User: The target is a DUF1330 domain-containing protein from Lichenicoccus roseus, and the binder is a nanobody, with each chain numbered sequentially as shown.

Target sequence: MMSAYLIFEFGVTDWEAYRSYSAQAGPLLVRAGAEIVAMSDNATVFEGSKPGVSAIVRFDSMEQASAFYHGDEYAPLRKLRLDATADHSCIAIPGFVMPAPP

Starting nanobody: QVQLQESGGGLVQAGGSLRLSCAASGSTLINSIPGWYRQAPGKQRELVAAIGLEGSTSYANSVKGRFTISRDNAANTVYLQMNSLKPEDTAVYYCNVLQFFRRPGTGDYWGQGTQVTVSS

In silico complex, binder last:
Amino acid sequence: MMSAYLIFEFGVTDWEAYRSYSAQAGPLLVRAGAEIVAMSDNATVFEGSKPGVSAIVRFDSMEQASAFYHGDEYAPLRKLRLDATADHSCIAIPGFVMPAPP
Amino acid sequence: QVQLQESGGGLVQAGGSLRLSCAASGSTLINSIPGWYRQAPGKQRELVAAIGLEGSTSYANSVKGRFTISRDNAANTVYLQMNSLKPEDTAVYYCNVLQFFRRPGTGDYWGQGTQVTVSS
């Protein structure tokens, strides 16, 4: 199984709580072996609308992404994030399996 | 490691203005979300203003319309322009920087604080 990407999108409604969440979530992501590959709170909109923050986080597998999201260490931070935000989504998608070069 | 140094505090008459500066060294402010907090004697520290990775801003209701946060990434500095100051704004003001790294994650850095005193 190849890498997995968590994609977060949300609008911040409580910036103090969001900053507290971010400060605590970062070290946890490092310990989980994750990588923040992209993040913005003012993404360029080509079509549709955005709630404010978009982030893409890479994990080594869908299993690891799911274990992080549902794990005991993340659970209180997940609640803090959800309480500090609106119009939120978080999805996990697998990376493409790249064929071997010719 | 980021080091933060605030300046620009002092004594000012009610209705006056001050501009606080927070100079960062040791790393760039790119990929960070800086903020200004304040703490009055006997009160909890509160977030006054924050500015996001790409310029979104947020303000405490008590300062909205009077305070403006800004950043100059080339100068590695964050500012707080404080206008129409009131005695209630008297506090120690702290610069805070939440910095994101691809790896190893995030850093949370605080300045030493600068006193702002607003006299009636």

The structures and the outcomes discussed here are both a prediction model's view of the interface, not laboratory results. The first candidate carries two swaps in the third CDR loop, glycine 105 to methionine and threonine 106 to tyrosine. How does it fare?

Expert: The pair is predicted to be harmless, with no real change either way, so the starting nanobody remains the best design so far. Originally both residues only graze the target's helical stretch from Ser22 to Val30. Tyr106 gains a hydrogen bond to the backbone of Ser22 and packs against Ala23, Gly26 and Pro27, while Met105 still does little more than touch Val30. Elsewhere, the binder's Leu98 loses its packing on Ser22 and Glu54 loses a backbone hydrogen bond to Asn42. Those losses may offset the tyrosine's new contacts.

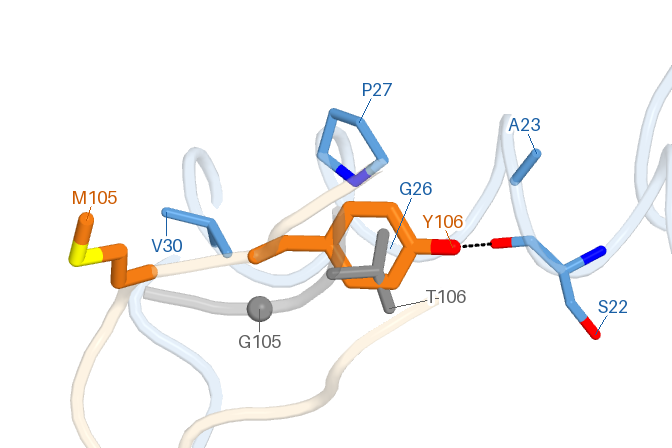
Close-up of glycine 105 to methionine and threonine 106 to tyrosine, with the old side chains in gray, the new ones in orange and the target's Ser22, Ala23, Gly26, Pro27 and Val30 in blue. The close-ups each come from a single predicted structure, whose polar contacts are dashed; a bond that most other predictions lack is treated as absent in the text.

User: What about the second CDR loop, with glycine 52 to threonine? That glycine lies close to the target's Asp41.

Expert: This candidate underperforms in silico, and the starting nanobody stays in place. Gly52 makes only slight contact with Asp41, so there is little direct interaction to lose. With threonine, the model can't settle on a reliable arrangement, so no new contacts can be read. A likely reason is size: glycine has no side chain, and the loop may have no room for one here.

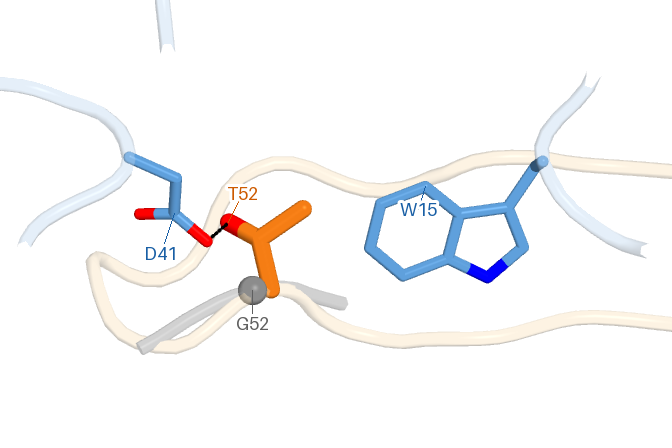
Close-up of glycine 52 to threonine, with the target's Trp15 and Asp41.

User: And a longer, more flexible side chain at the same place, glycine 52 to methionine?

Expert: A large predicted loss, so the best design so far is unchanged. Again the starting point is a glycine that just reaches Asp41, and again the new interface isn't placed with confidence. Methionine is bulkier than threonine and fares worse, which fits the idea that added size is the problem at position 52.

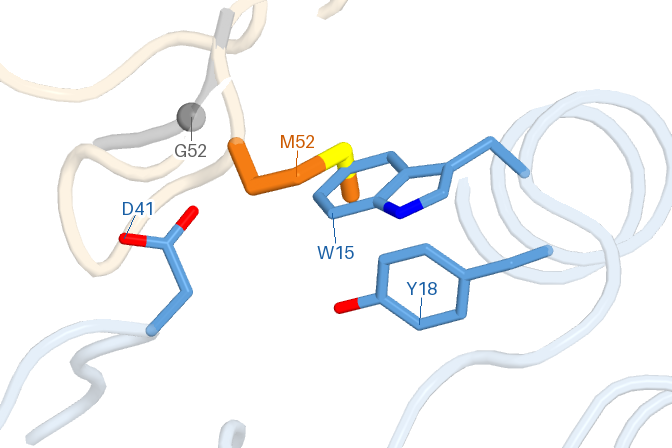
Close-up of glycine 52 to methionine, laid onto the earlier design's pose, with the target's Trp15, Tyr18 and Asp41.

User: Back in the third CDR loop, consider phenylalanine 101 to tryptophan, one aromatic residue for a larger one.

Expert: It outperforms the starting nanobody in silico and becomes the best design so far. The contacts don't explain why. Phe101 only brushes the target's Ile36, and Trp101 has no steady contact with the target at all. Whatever helps here isn't visible as a direct interaction.

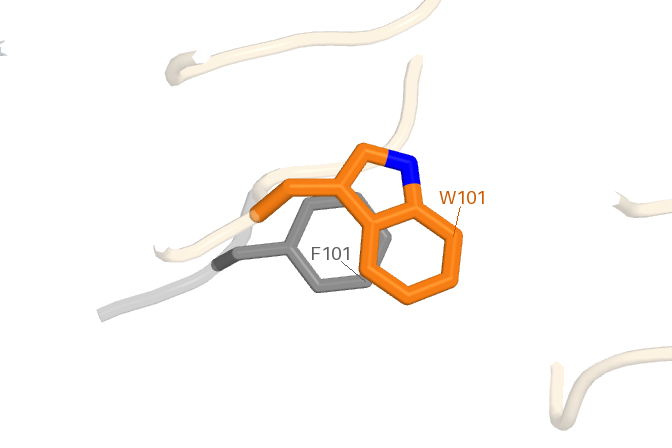
Close-up of phenylalanine 101 to tryptophan; no target residue is close enough to be drawn.

User: With Trp101 kept, the next candidate joins glycine 35 to methionine in the first CDR loop with serine 56 to asparagine in the second. What happens?

Expert: Affinity is expected to fall sharply, so the Trp101 design is kept. Gly35 lightly touches the target's Arg19. Ser56 does more, holding Asp41 through hydrogen bonds from both its backbone and its side chain, and packing against it. Neither new residue is placed reliably. Methionine adds much more bulk than asparagine does, but this pair alone can't show which swap is responsible.

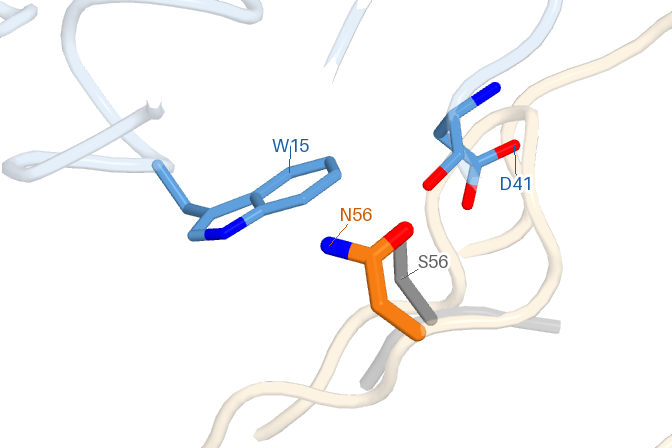
Close-up of serine 56 to asparagine, laid onto the earlier design's pose, with the target's Trp15 and Asp41.

User: Now phenylalanine 100 to leucine. The phenylalanine packs on the target's Ser22, Ile36 and Met39.

Expert: The swap is predicted to be harmful, and the best design so far stands. Leu100 keeps its packing on Met39 but loses Ser22 and Ile36. The salt bridge between the binder's Arg102 and the target's Glu35 disappears as well. Leucine is still greasy, but it is smaller and lacks the flat aromatic ring, which probably leaves this patch less well covered.

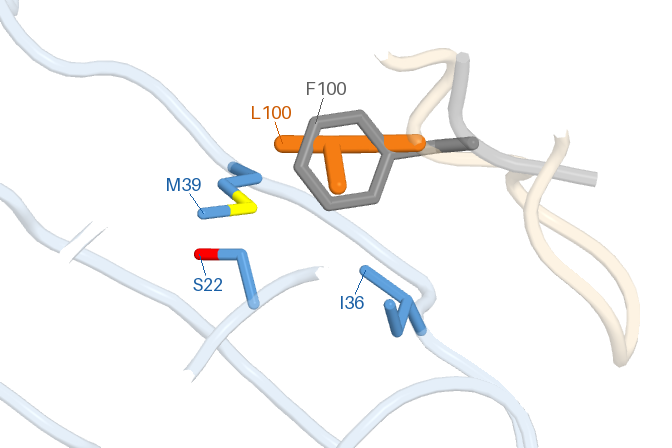
Close-up of phenylalanine 100 to leucine, with the target's Ser22, Ile36 and Met39.

User: Suppose phenylalanine 100 becomes histidine instead, together with glycine 52 to serine.

Expert: This double swap underperforms by a wide margin in silico, and Trp101 with Phe100 and Gly52 intact remains the reference. Neither new side chain gets a dependable position. Histidine is more polar than phenylalanine, a doubtful match for Ile36 and Met39, while serine adds a side chain where glycine had none. Either could contribute, and the two aren't separated.

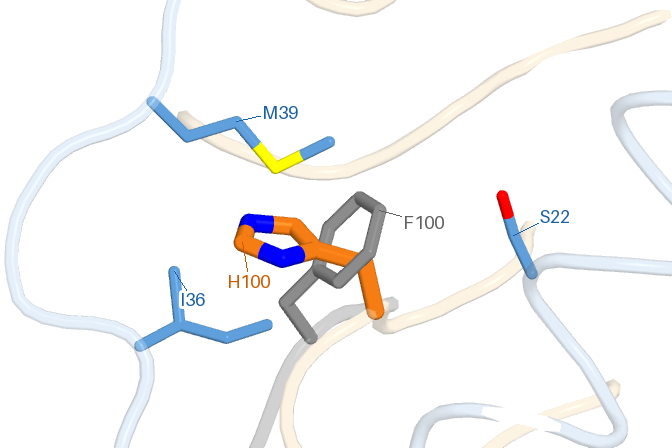
Close-up of phenylalanine 100 to histidine, laid onto the earlier design's pose, with the target's Ser22, Ile36 and Met39.

User: Arg102 pairs with the target's Glu35. What does arginine 102 to histidine do?

Expert: It is expected to reduce affinity, so Arg102 stays. The arginine's salt bridge with Glu35 is gone, and His102 finds no steady contact to replace it. Histidine is shorter and often uncharged near neutral pH, so it is probably a weaker partner for an acidic residue.

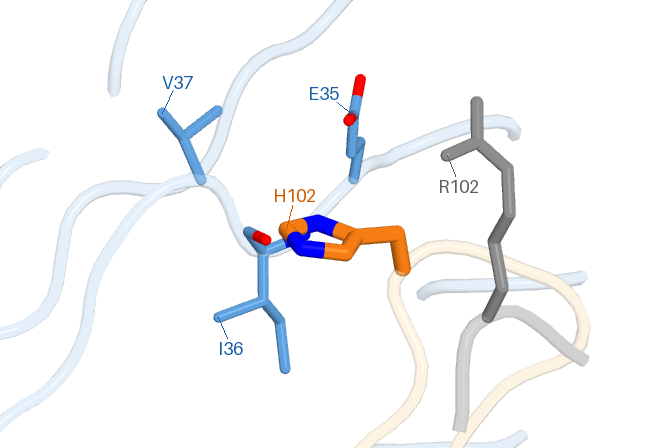
Close-up of arginine 102 to histidine, with the target's Glu35, Ile36 and Val37.

User: The next candidate changes two more residues of that loop, asparagine 96 to arginine and leucine 98 to phenylalanine.

Expert: Another large predicted loss, and neither swap is carried forward. Asn96 hydrogen-bonds to the target's Arg19, while Leu98 packs on Arg19, Ser22 and Ala23. With both replaced, the model offers no trustworthy placement for either. Arg96 would bring a positive charge towards the positive Arg19, which may be part of the trouble, but the larger Phe98 could matter too.

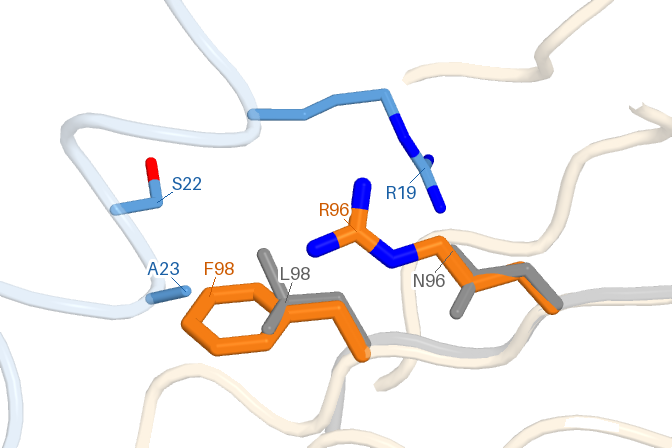
Close-up of leucine 98 to phenylalanine and asparagine 96 to arginine, with the target's Arg19, Ser22 and Ala23.

User: Then proline 104 to arginine. The proline sits lightly against Gly26, Pro27 and Val30 of the target.

Expert: A predicted gain, so the best design so far now has both Trp101 and Arg104. The new arginine itself does little, just touching Val30. The changes appear beside it: Arg103 now packs on Glu35 and forms a salt bridge with it, and Arg102 adds a backbone-to-backbone hydrogen bond with Ile36. Phe100 does lose its packing on Ile36. The extra charge pairing at Glu35 is a plausible source of the improvement.

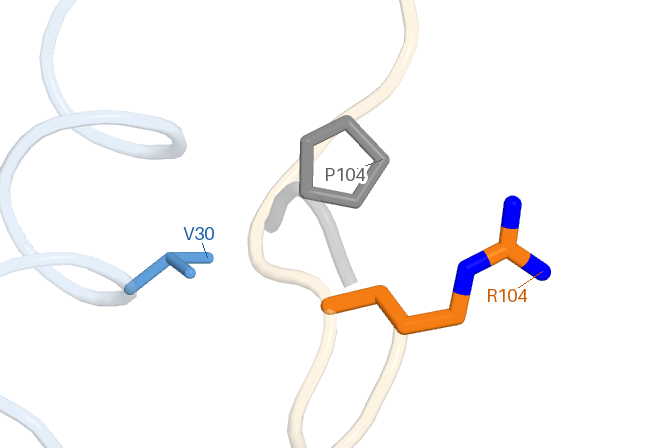
Close-up of proline 104 to arginine, with the target's Val30.

User: On that background, take leucine 53 to threonine along with arginine 103 to tyrosine.

Expert: The model sees no meaningful difference, and the Trp101 and Arg104 design is retained. Leu53 packs on the target's Met39 and makes a backbone hydrogen bond to Asp41. Thr53 gives up the packing, keeps the backbone bond and adds one from its side chain to Asp41. Tyr103 still packs on Glu35 but can't form the salt bridge. Gly55 and Ser56 also gain backbone hydrogen bonds to Asp41, so polar gains may balance what is lost.

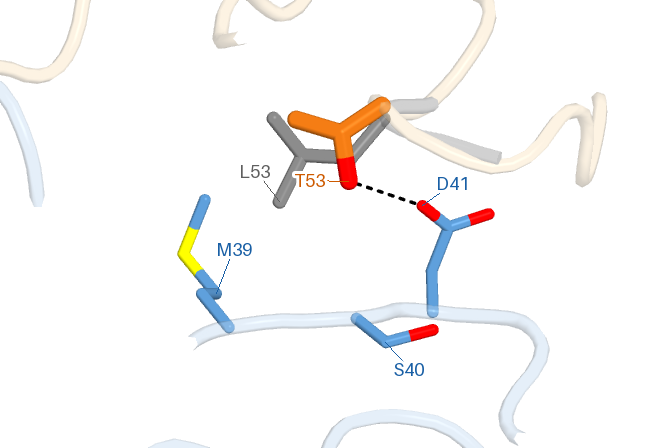
Close-up of leucine 53 to threonine, with the target's Met39, Ser40 and Asp41.

User: How does serine 56 to asparagine do by itself?

Expert: Alone, it is predicted to be harmless, though it brings no gain and isn't carried forward. The serine's side chain hydrogen-bonds to Asp41 and packs on it; the asparagine's bonds to Asp41's backbone instead. Nearby, Leu53 and Glu54 gain packing on Ser40. Both side chains are small and polar, which probably explains the tolerance. The result also casts suspicion on methionine 35 in the earlier pair, although that pair was judged on a different background.

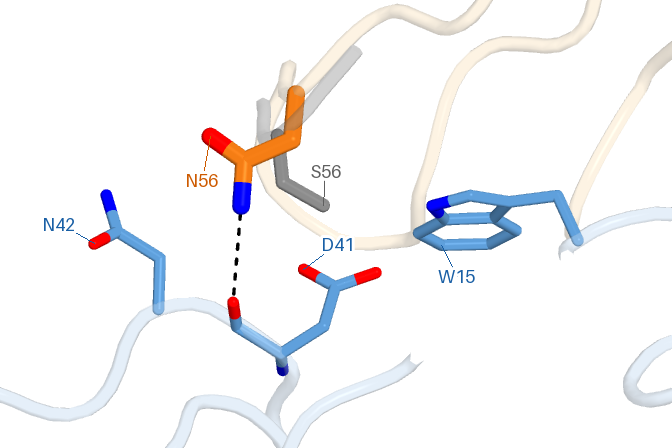
Close-up of serine 56 to asparagine, with the target's Trp15, Asp41 and Asn42.

User: In the first CDR loop, consider leucine 29 to isoleucine with proline 34 to alanine.

Expert: This candidate outperforms its predecessor in silico, and the best design so far now holds Ile29, Ala34, Trp101 and Arg104. Residue 29 has no steady target contact before or after. Pro34 loses its backbone hydrogen bond to Arg19, and Ile33 and Asn96 lose their bonds to Arg19 too. In return, Ile33 packs on Trp15 and Tyr18, and Tyr37 packs on Glu16. Better greasy contact by Ile33 may outweigh the lost bonds, but the two swaps can't be credited separately.

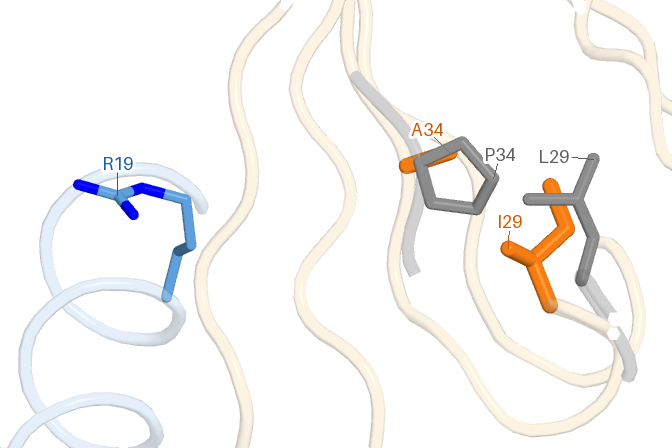
Close-up of proline 34 to alanine and leucine 29 to isoleucine, with the target's Arg19.

User: What if two earlier swaps are undone together, tryptophan 101 to phenylalanine and arginine 104 to proline?

Expert: Affinity is expected to drop heavily, so Trp101 and Arg104 both stay. The contacts alone wouldn't suggest this: Pro104 packs on the target's Leu29, Val30, Ala34 and Ile36, far more than Arg104 touches, and Asn96 regains its hydrogen bond to Arg19. Against that, Tyr37 loses its contacts with Glu16 and Arg19, and Arg103 no longer packs on Glu35. The size of the loss remains only partly explained.

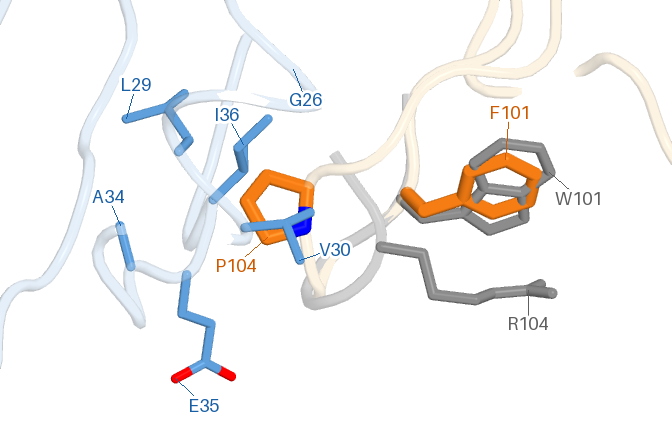
Close-up of arginine 104 to proline and tryptophan 101 to phenylalanine, with the target's Gly26, Leu29, Val30, Ala34, Glu35 and Ile36.

User: Next, isoleucine 33 to valine plus serine 56 to lysine. The lysine would sit near an acidic residue, Asp41.

Expert: Together they are predicted to be harmful, and the best design so far is unchanged. Val33 still packs on Trp15 but no longer reaches Tyr18, as might be expected of a smaller side chain. Lys56 has the opposite charge to Asp41, yet the model shows it only grazing that residue, without the hydrogen bonds and packing Ser56 provides. Either change could account for the loss.

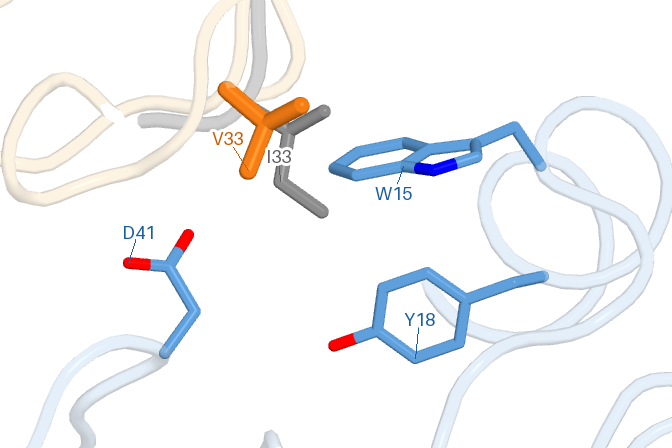
Close-up of isoleucine 33 to valine, with the target's Trp15, Tyr18 and Asp41.

User: And arginine 103 to tyrosine, this time as a single swap?

Expert: It performs on a par with the best design so far, which keeps its arginine. Tyr103 trades the salt bridge with Glu35 for a hydrogen bond and still packs against it. Tyrosine is uncharged but can offer both polar and ring contacts, which is probably enough here.

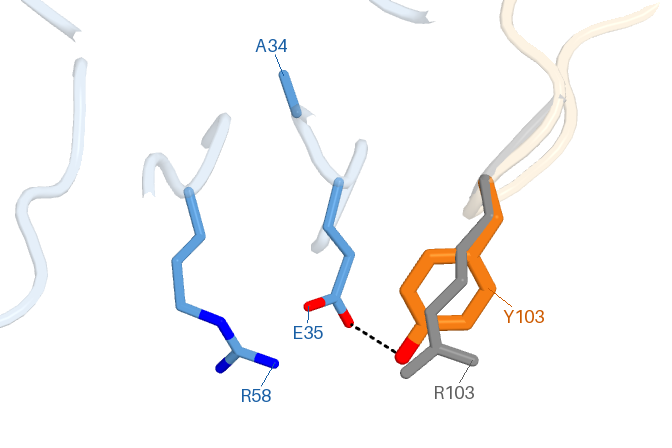
Close-up of arginine 103 to tyrosine, with the target's Ala34, Glu35 and Arg58.

User: Leu98 packs on Arg19, Ser22 and Ala23. What does leucine 98 to glutamate do?

Expert: It causes a severe predicted loss, so Leu98 remains. On paper Glu98 looks busy: it hydrogen-bonds to Ser22 and to the backbone of Ala23, and packs on both. Asn96 even recovers its bond to Arg19. But packing on Arg19 disappears, and a charged side chain replaces a greasy one in a close-fitting spot. The cost of burying that charge probably exceeds the value of the new bonds.

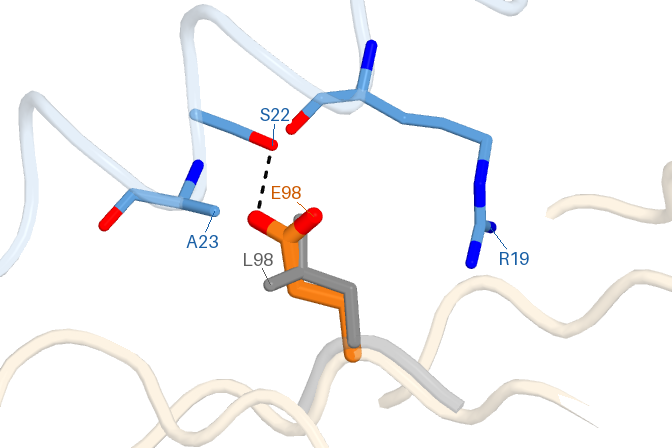
Close-up of leucine 98 to glutamate, with the target's Arg19, Ser22 and Ala23.

User: Now serine 58 to threonine, paired with arginine 103 to lysine.

Expert: Neither a gain nor a loss is predicted, and the pair isn't adopted. Thr58 packs on Trp15 just as Ser58 does, and Lys103 keeps both the packing and the salt bridge with Glu35. Each swap is conservative, preserving a small hydroxyl-bearing side chain in one case and a positive charge in the other.

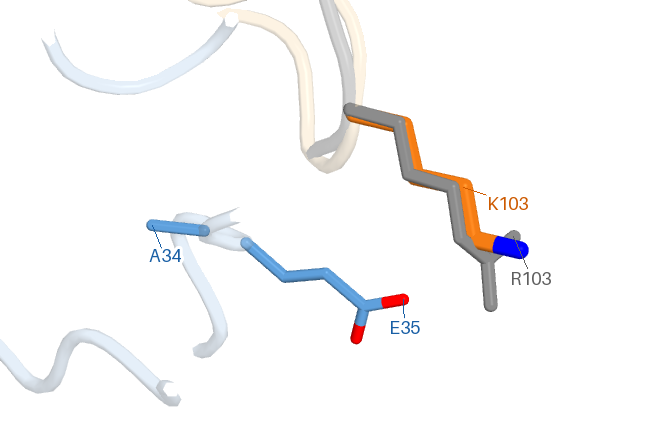
Close-up of arginine 103 to lysine, with the target's Ala34 and Glu35.

User: And a charged residue at that second-loop position, serine 58 to aspartate?

Expert: It is predicted to be harmless, again without an advantage, so Ser58 is kept. Asp58 still packs on Trp15. The preserved contact fits the unchanged outcome, and the added negative charge seems to matter little here.

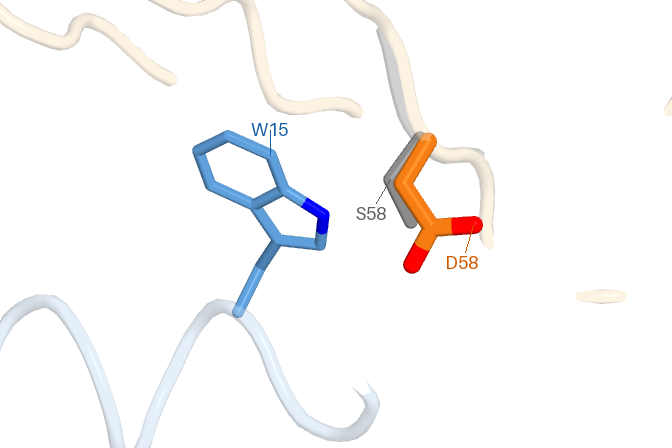
Close-up of serine 58 to aspartate, with the target's Trp15.

User: Which design is the overall best?

Expert: The one carrying Ile29, Ala34, Trp101 and Arg104. It is predicted to be far better than the starting nanobody, with a confidently modelled interface.

Final nanobody: QVQLQESGGGLVQAGGSLRLSCAASGSTIINSIAGWYRQAPGKQRELVAAIGLEGSTSYANSVKGRFTISRDNAANTVYLQMNSLKPEDTAVYYCNVLQFWRRRGTGDYWGQGTQVTVSS

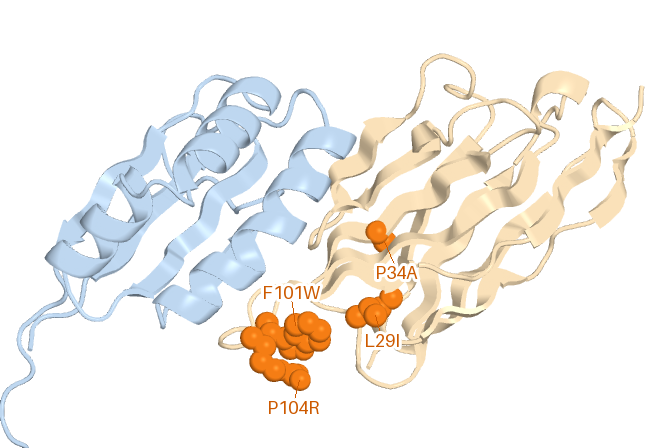
The whole final complex, with the target in pale blue, the binder in pale orange and the side chains that differ from the start as orange spheres.

User: So what does this target want from a binder?

Expert: The predictions favor a greasy core with polar and charged contacts around it. In the third CDR loop, position 98 calls for leucine against Arg19, Ser22 and Ala23: glutamate alone is heavily penalized, and phenylalanine fails alongside a second swap. Position 100 favors phenylalanine over the smaller leucine, and histidine fares badly in a pair. In the first loop, Ile33 covers Trp15 and Tyr18; valine looks less suitable, though it was tried only with lysine 56.

Glu35 favors a positive partner at 102, where histidine loses out. Position 103 is more forgiving: arginine and tyrosine perform alike, and lysine is tolerated in a pair. Arg104 helps with little contact of its own, and Trp101 helps for reasons the contacts don't show.

Around Asp41, small polar side chains suit position 56, where serine and asparagine are equivalent on their own. Position 58 accepts serine or aspartate, and threonine in a pair, against Trp15. The predictions advise against adding a side chain at Gly52, and urge caution with bulk at Gly35, which was tested only in a pair. They also warn against counting contacts: a new hydrogen bond doesn't guarantee a gain, especially when it puts a charge where a greasy side chain fits.